# Tuning a nanobody against YbaK, one side chain at a time

The target was the Cys-tRNA(Pro)/Cys-tRNA(Cys) deacylase YbaK.

Target sequence: MSTPASPAPEPVERPADGSDPHARVRDAAAERGLDIEIRQRPAAHSLHEAAALLGLDPSGIVKTLVVKRSDDTFLFALIPGGRKISWPKLRALVGVNRLKLPDPAVALAATGYERGTIVPIGSTTAWPVFADETIRGRRIAMGAGAHGYSLFVDGDALISAYDATVADISEPE

Starting nanobody, numbered sequentially rather than by an antibody scheme: QLQLVESGGGLVQAGGSMRLSCAASRNTGDDFVGWHRQAPGKQRELVAKIFAEFIDYADSVKGRFTISRDNTKNTVYLQMNSLKVEDTAVYYCAAYEWKTAKKYWGQGTQVTVSS

This is the structural model for those sequences.
């Protein structure tokens, strides 16, 4: 019989024996009524490589960027591939003079996620989510809390589940 | 600990108007404040949210409801116009306190829209 030639990785199902390495993310999504799909993929060293491995345009992958305010609070900026944070727009939205990307150790302490795996779903602290408006109306791929995996979710559902502030907060890379 | 007290609910005929108030125990200008509602047998849903200059509404209430804030009184309002029977619910004020990442809820106020 013909070999399936699907360009997309296969879904990762929750194991029946309760040994789910993604339990943190799955449980957090379930708590909020959010449907997610996790897919394993080969290791990727860039967003563009991950997009290619998933059969997506880079804009189909949404980065979760941890941003620090000056008073030790954080936010998640959701920015699609091919775009970056517009710092002037984000500062104006948040109403502060200073925002920055923290060192990985600070981001890990704030979220419980290592660099390259960060997602708002299952973060140890539910920091506010600011989503770039271009995420609306799309199914998106994001970090899954573990290297070698990607999480798929409906963008509008994610925005709703996390009460995200949706605005124009990005610019072309 | 942030305290939120709703007021202004009650019985109103379809097509009518009502204003809800949410009084906070402190200034919430650095927080997200919003109204949620829960009809019998349904999940609680966001109705309207305000943060700084930004306001968002559920699609089902756009053009009919208006959220506003008076920071001198630590109060957030929900003006509800053109009310429909399906707007019948318990309405809750909620605030997300950014500094602690904690969400606080009022006790709720019943809004009943009769035909």
């Amino acid at each position: 019989m013909s070999t399936p030639a699907s360009p997309a990785p296969e879904p990762v199902e929750r194991p029946a024996d309760g040994s789910d390495p993604h339990a943190r993310v799955r449980d957090a999504a379930a708590e909020r009524g959010l449907d997610i799909e996790i897919r394993q993929r080969p290791a990727a060293h860039s967003l563009h490589e991950a997009a290619a491995l998933l059969g997506l345009d880079p804009s189909g992958i949404v980065k979760t960027l941890v941003v620090k305010r000056s008073d030790d609070t954080f936010l998640f900026a959701l920015i699609p591939g091919g775009r970056k944070i517009s710092w002037p727009k984000l500062r104006a939205l948040v109403g502060v003079n200073r925002l920055k990307l923290p060192d990985p150790a600070v981001a890990l302490a704030a979220t419980g996620y290592e660099r390259g795996t960060i997602v708002p779903i299952g973060s140890t602290t539910a920091w506010p989510v600011f989503a770039d408006e271009t995420i609306r109306g799309r199914r998106i791929a994001m970090g899954a809390g573990a290297h070698g995996y990607s999480l798929f979710v409906d963008g509008d559902a994610l925005i709703s589940a996390y009460d995200a502030t949706v605005a124009d907060i990005s610019e072309p890379e | 600990q942030l305290q939120l007290v709703e007021s202004g609910g009650g019985l109103v005929q379809a097509g009518g108007s009502m204003r809800l108030s949410c009084a906070a125990s402190r200034n919430t200008g650095d927080d997200f404040v919003g109204w949620h509602r829960q009809a019998p047998g349904k999940q609680r849903e966001l109705v309207a949210k305000i943060f700084a200059e930004f306001i968002d509404y559920a699609d089902s209430v756009k053009g009919r409801f208006t959220i506003s804030r008076d920071n001198t009184k630590n109060t957030v309002y929900l003006q509800m116009n053109s009310l429909k029977v399906e707007d019948t619910a318990v309405y809750y004020c909620a605030a997300y306190e950014w500094k602690t990442a904690k969400k606080y809820w009022g006790q709720g106020t019943q809004v009943t829209v009769s035909s």

Every structure here, and every rise or fall in binding, was computed rather than measured.

## Round 1: Ala101 to Lys

Changing the nanobody's Ala101 to Lys made for a far worse predicted binder. This alanine, in the CDR3 binding loop, had only grazed the target's Thr125 and Ala126, yet with lysine the complex could not be modelled reliably. A long, charged side chain may not fit so near that target loop. The starting design remained the current lead.

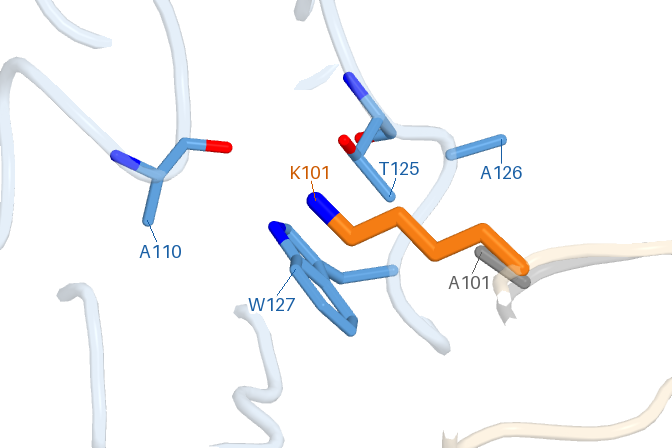
Ala101 to Lys overlaid on the earlier pose, with the old side chain gray, the new one orange, and target residues Ala110, Thr125, Ala126 and Trp127 blue. In every panel, a dashed line is a polar contact in that particular model; a bond that most other predictions lack is treated as absent in the text.

## Round 2: Glu97 to Asp

As a variant of the current lead, Glu97 to Asp was predicted to be a much weaker binder and was dropped. Glu97, in CDR3, had no consistent contact with the target, so the contacts do not explain why shortening it left the nanobody's placement uncertain.

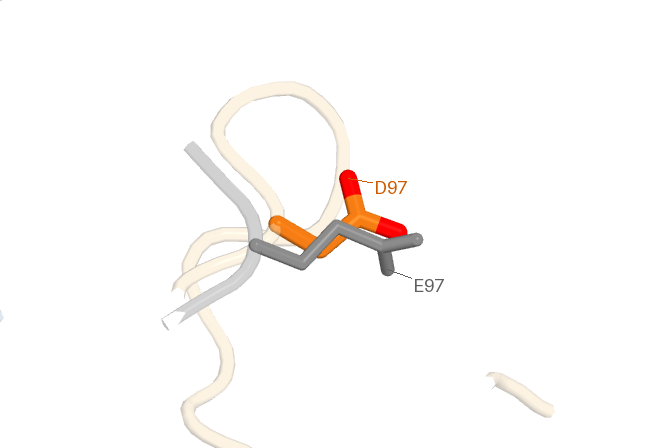
Glu97 to Asp, with no target residue near enough to be drawn.

## Round 3: Phe32 to Tyr

The Phe32 to Tyr change severely compromised predicted affinity and was not kept. In CDR1, Phe32 had rested against the target's Pro128 and Phe130, whereas the tyrosine variant had no dependable binding position. Tyrosine adds only a hydroxyl, which suggests that extra length or polarity was unwelcome beside this nonpolar patch.

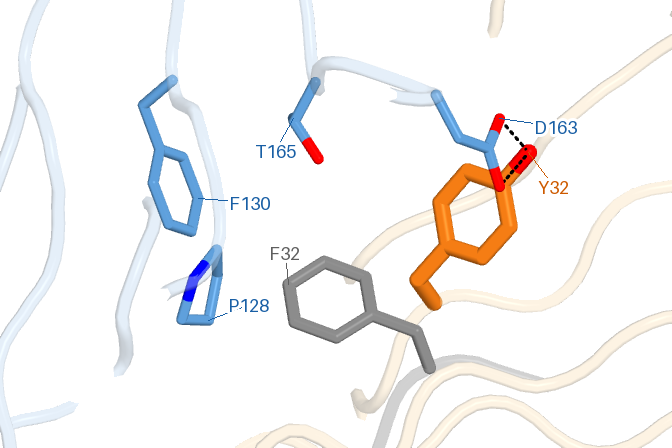
Phe32 to Tyr beside target residues Pro128, Phe130, Asp163 and Thr165.

## Round 4: Trp98 to Phe

Judged against the current lead, the Trp98 to Phe variant's modelled hold on the target was far looser. This CDR3 tryptophan had nestled among the target's Arg69, Thr73, Phe74, Leu75, Val94, Trp127, Pro128 and Phe130, and hydrogen-bonded to the backbone of Phe74.

Phenylalanine is also aromatic, but it is smaller and lacks the ring NH, so it probably could not fill the same role. The variant gave no convincing complex and was set aside.

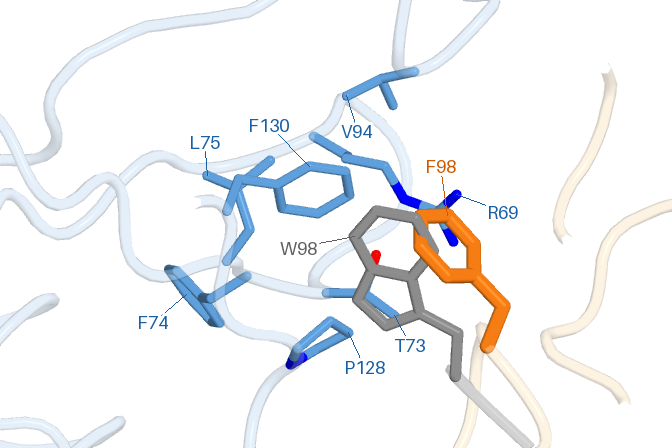
Trp98 to Phe overlaid on the earlier pose, among target residues including Phe74, Leu75, Pro128 and Phe130.

## Round 5: Lys49 to Asp

Predicted affinity after Lys49 to Asp stood far below that of the current lead, which stayed in place. From CDR2, Lys49 had hydrogen-bonded to the backbone of the target's Asp163 and Ala164. Aspartate is short, cannot donate those bonds and may be repelled by Asp163, plausibly explaining why no clear binding arrangement emerged.

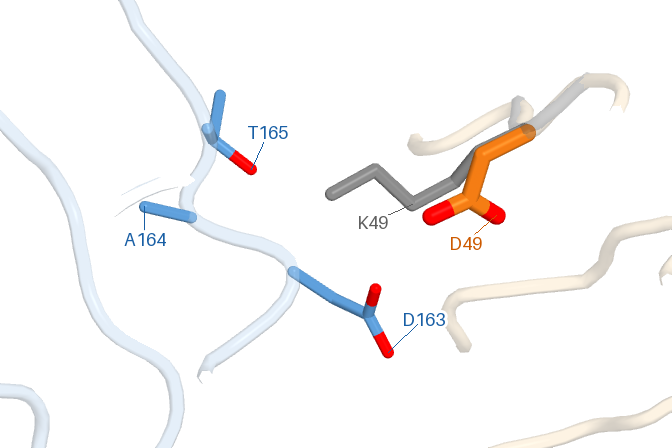
Lys49 to Asp overlaid on the earlier pose, near target residues Asp163, Ala164 and Thr165.

## Round 6: Trp98 to Val

Changing Trp98 to Val made for a far worse binder in the predictions, and it too was discarded. The variant could not be placed with any certainty. Valine is hydrophobic, but it probably left empty much of the space that tryptophan had filled between the target's Leu75, Pro128 and Phe130.

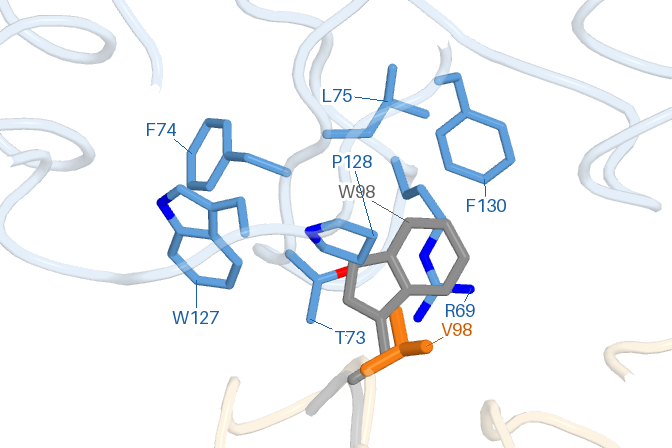
Trp98 to Val overlaid on the earlier pose, with target residues including Leu75, Trp127, Pro128 and Phe130.

## Round 7: Asp30 to Tyr

The Asp30 to Tyr variant was computed to be a much weaker binder than the current lead. Asp30, in CDR1, had formed a salt bridge with the target's Arg69, while also lying near the like-charged Asp71. Tyrosine yielded no trustworthy complex, so it was unclear whether the lost charge or the added bulk mattered more. Asp30 stayed.

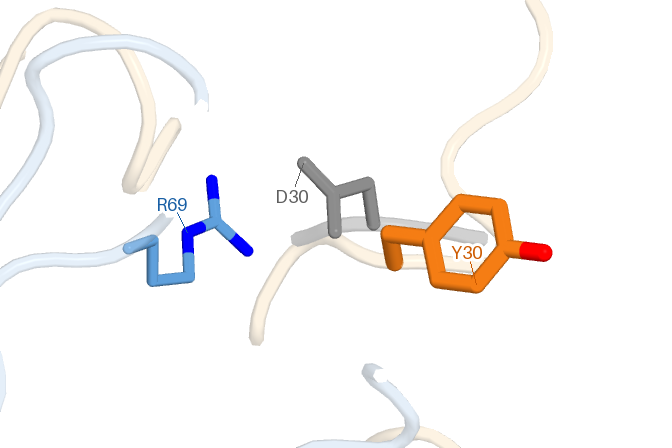
Asp30 to Tyr overlaid on the earlier pose, next to target residue Arg69.

## Round 8: Phe32 to Ile

The Phe32 to Ile change boosted predicted affinity, and this variant became the current lead. Isoleucine kept the contact with the target's Pro128 but gave up Phe130, while the nanobody's Trp98 stopped packing against the target's Phe74 and Val94.

Lost contacts alone do not explain a gain. Together with the tyrosine result, though, this suggests that a compact, branched side chain suited the spot better than an aromatic ring.

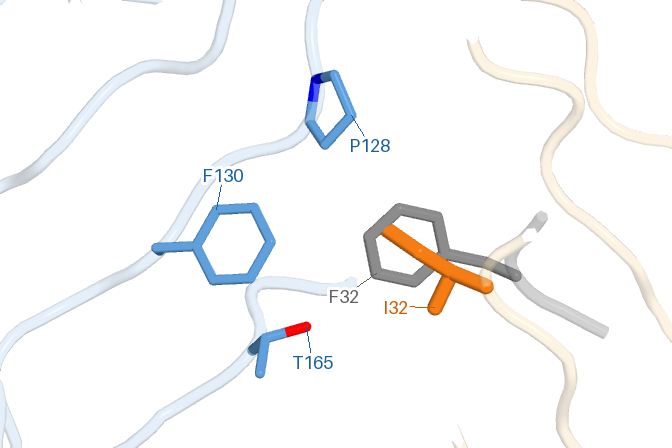
Phe32 to Ile beside target residues Pro128, Phe130 and Thr165.

## Round 9: Lys103 to Val

With Lys103 changed to Val, the predicted hold on the target was far looser than the current lead's. This CDR3 lysine had formed a salt bridge with the target's Asp163, whereas valine made no lasting contact. The nanobody's Lys49, which in the current lead also paired with Asp163, lost its salt bridge too. Positive charge around that aspartate appeared important, and Lys103 was retained.

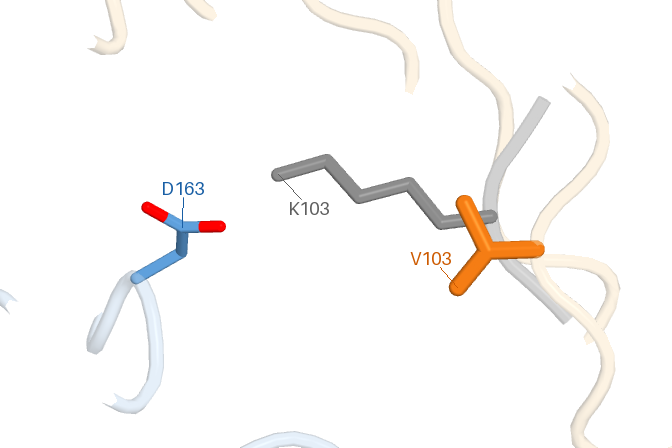
Lys103 to Val near target residue Asp163.

## Round 10: Asp56 to Gln

Computed affinity after Asp56 to Gln stood above that of the current lead. In CDR2, Asp56 had only brushed the target's Arg136 and Val166, but glutamine hydrogen-bonded to the backbone of Val166. Its extra reach and its amide, which can both donate and accept hydrogen bonds, probably made that possible. Gln56 was carried forward alongside Ile32.

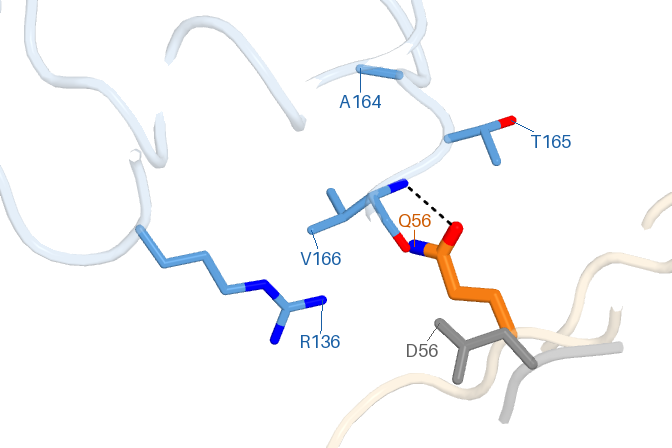
Asp56 to Gln with target residues Arg136, Ala164, Thr165 and Val166.

## Round 11: Gln56 to Leu

Changing Gln56 to Leu made for a worse predicted binder, so glutamine stayed. The hydrogen bond to the target's Val166 backbone disappeared, leaving only glancing contact with Thr165 and Val166. Leucine is similar in bulk but nonpolar, which supports the idea that the hydrogen bond was glutamine's advantage.

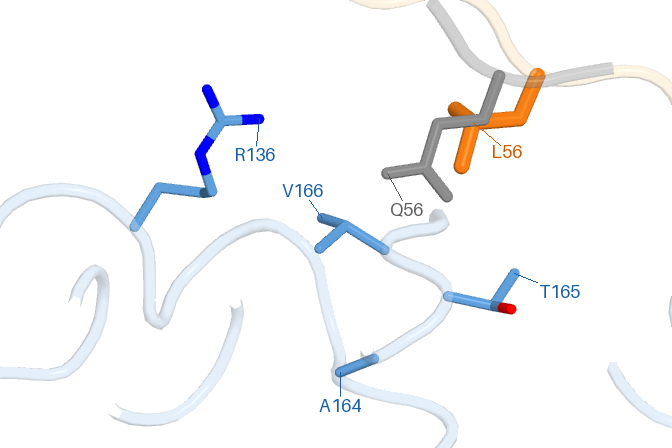
Gln56 to Leu with target residues Arg136, Ala164, Thr165 and Val166.

## Round 12: Trp98 to Asn

As a variant of the current lead, Trp98 to Asn was a much weaker binder by prediction and was rejected. Trp98 had still lain against the target's Arg69, Thr73, Leu75, Trp127, Pro128 and Phe130, and bonded to the Phe74 backbone. With asparagine, no reliable complex emerged. It has an NH donor too, but presumably lacked the reach and nonpolar surface to stand in.

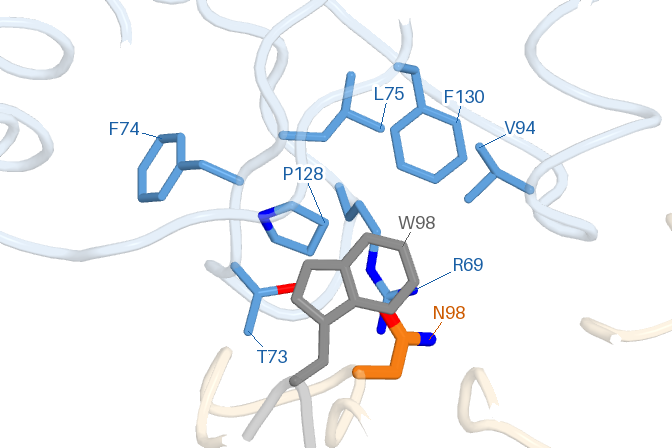
Trp98 to Asn overlaid on the earlier pose, among target residues including Thr73, Phe74, Leu75 and Phe130.

## Round 13: Trp98 to Glu

The Trp98 to Glu change sharply cut predicted affinity and went no further. Glutamate could in principle pair with the target's Arg69, but the variant had no well-defined binding position. It probably sacrificed the broad ring contacts while putting a charge in largely hydrophobic surroundings.

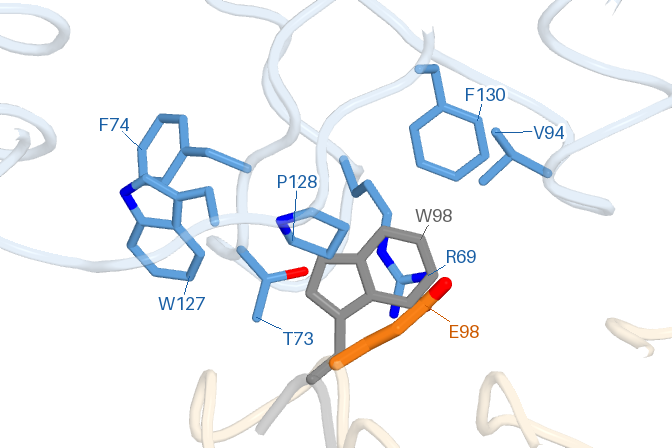
Trp98 to Glu overlaid on the earlier pose, with target residues including Arg69, Val94, Trp127 and Phe130.

## Round 14: Trp98 to Val

Tried again, now with Ile32 and Gln56 present, Trp98 to Val gave a far looser modelled hold than the current lead's. Once more the nanobody could not be placed convincingly. The gains elsewhere apparently did not replace tryptophan's fit against the target's Leu75, Pro128 and Phe130, and Trp98 remained.

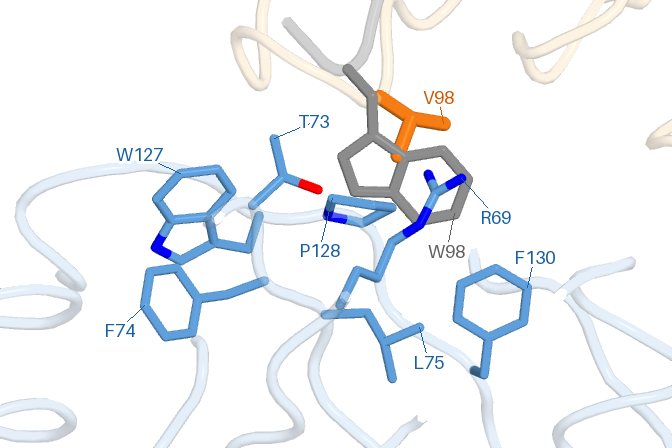
Trp98 to Val among target residues including Arg69, Leu75, Pro128 and Phe130.

## Round 15: Lys49 to Glu

Expected affinity after Lys49 to Glu stood far below that of the current lead, so lysine was kept. Lys49 had made a salt bridge with the target's Asp163 and hydrogen bonds to its backbone and to Thr165. Glutamate, like aspartate before it, gave no dependable complex. Extra length did not help, pointing to the reversed charge and missing donor as the likely problems.

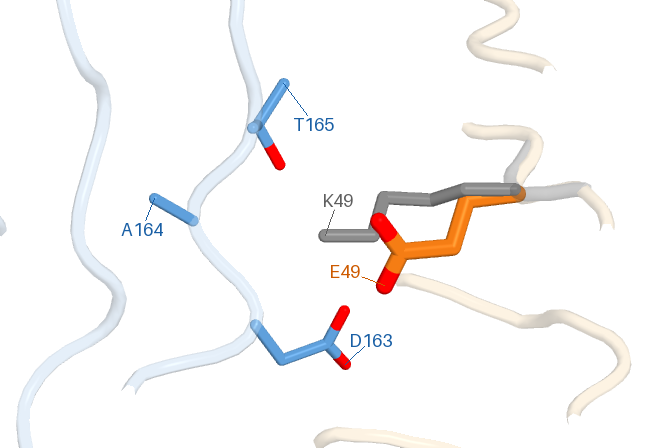
Lys49 to Glu overlaid on the earlier pose, near target residues Asp163, Ala164 and Thr165.

## Round 16: Phe51 to Val

Changing Phe51 to Val made for a far better predicted binder, which became the current lead. In CDR2, Phe51 had pressed against the target's Val94 and Phe130, and valine kept only Phe130. Meanwhile, the nanobody's Trp98 regained contact with the target's Val94, and Gln56 settled against the target's Val166.

Removing the ring may have let the neighbouring side chains seat more closely. The salt bridge from Asp30 to the target's Arg69 was lost, suggesting that it was dispensable, at least in this design.

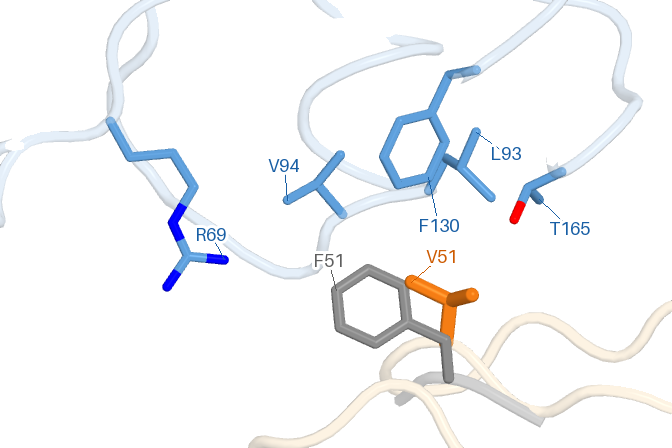
Phe51 to Val with target residues Arg69, Leu93, Val94, Phe130 and Thr165.

## Round 17: Ile32 to Phe

Reverting Ile32 to Phe gave a weaker predicted binder than the current lead, so isoleucine stayed. The ring again touched the target's Phe130 as well as Pro128, but the nanobody's Gln56 no longer packed against the target's Val166. An added local contact seemed to come at the expense of the fit elsewhere.

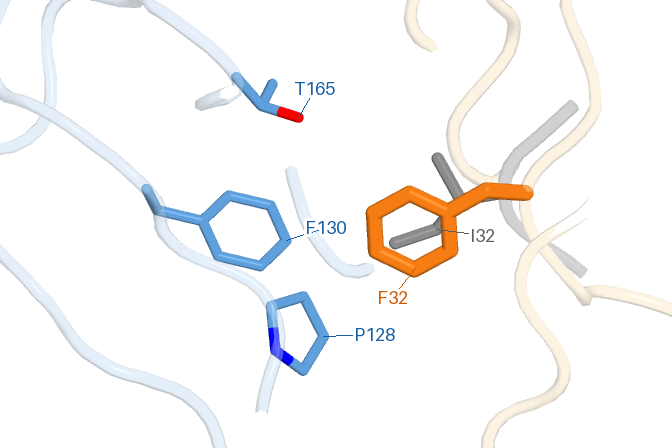
Ile32 to Phe beside target residues Pro128, Phe130 and Thr165.

## What YbaK wants from a binder

The best design overall combined Phe32 to Ile, Asp56 to Gln and Phe51 to Val. It was predicted to bind far better than the start, with a confidently modelled interface.

Final sequence: QLQLVESGGGLVQAGGSMRLSCAASRNTGDDIVGWHRQAPGKQRELVAKIVAEFIQYADSVKGRFTISRDNTKNTVYLQMNSLKVEDTAVYYCAAYEWKTAKKYWGQGTQVTVSS

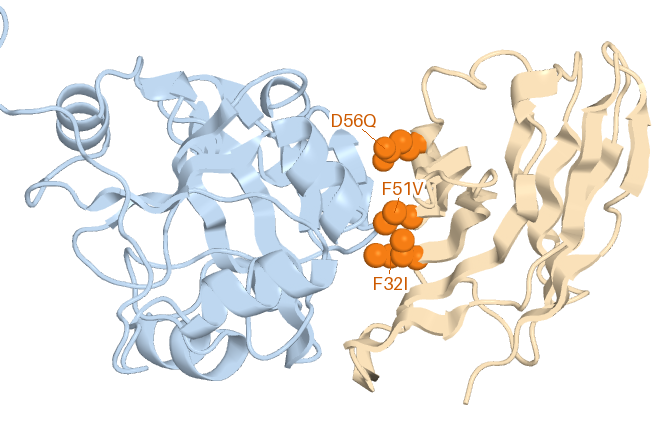
The whole final complex, with the target pale blue, the nanobody pale orange, and the changed side chains Ile32, Val51 and Gln56 as orange spheres.

The predictions favored tryptophan at nanobody position 98, set against the target's Arg69, Thr73, Leu75, Val94, Pro128 and Phe130. Nearby they preferred compact hydrophobic side chains, with Ile32 on the target's Pro128 and Val51 on its Phe130.

On the polar side, they favored lysines at positions 49 and 103 to pair with the target's Asp163, and glutamine at 56 to reach its Val166 backbone. In the final model, the nanobody's Phe54 also lay against the target's Leu93, Thr165 and Ala167, Tyr96 hydrogen-bonded to the target's Ala126 backbone, and framework His36 to its Asp163, though none of these was varied.

The predictions argued against shrinking Trp98, putting acids at 49, removing the charge at 103, or using leucine at 56. They also preferred Asp30 to tyrosine, Glu97 to aspartate, and the small Ala101, which ended up against the target's Trp127, to lysine. Aromatic bulk was favored at position 98, but at 32 and 51 it was best avoided.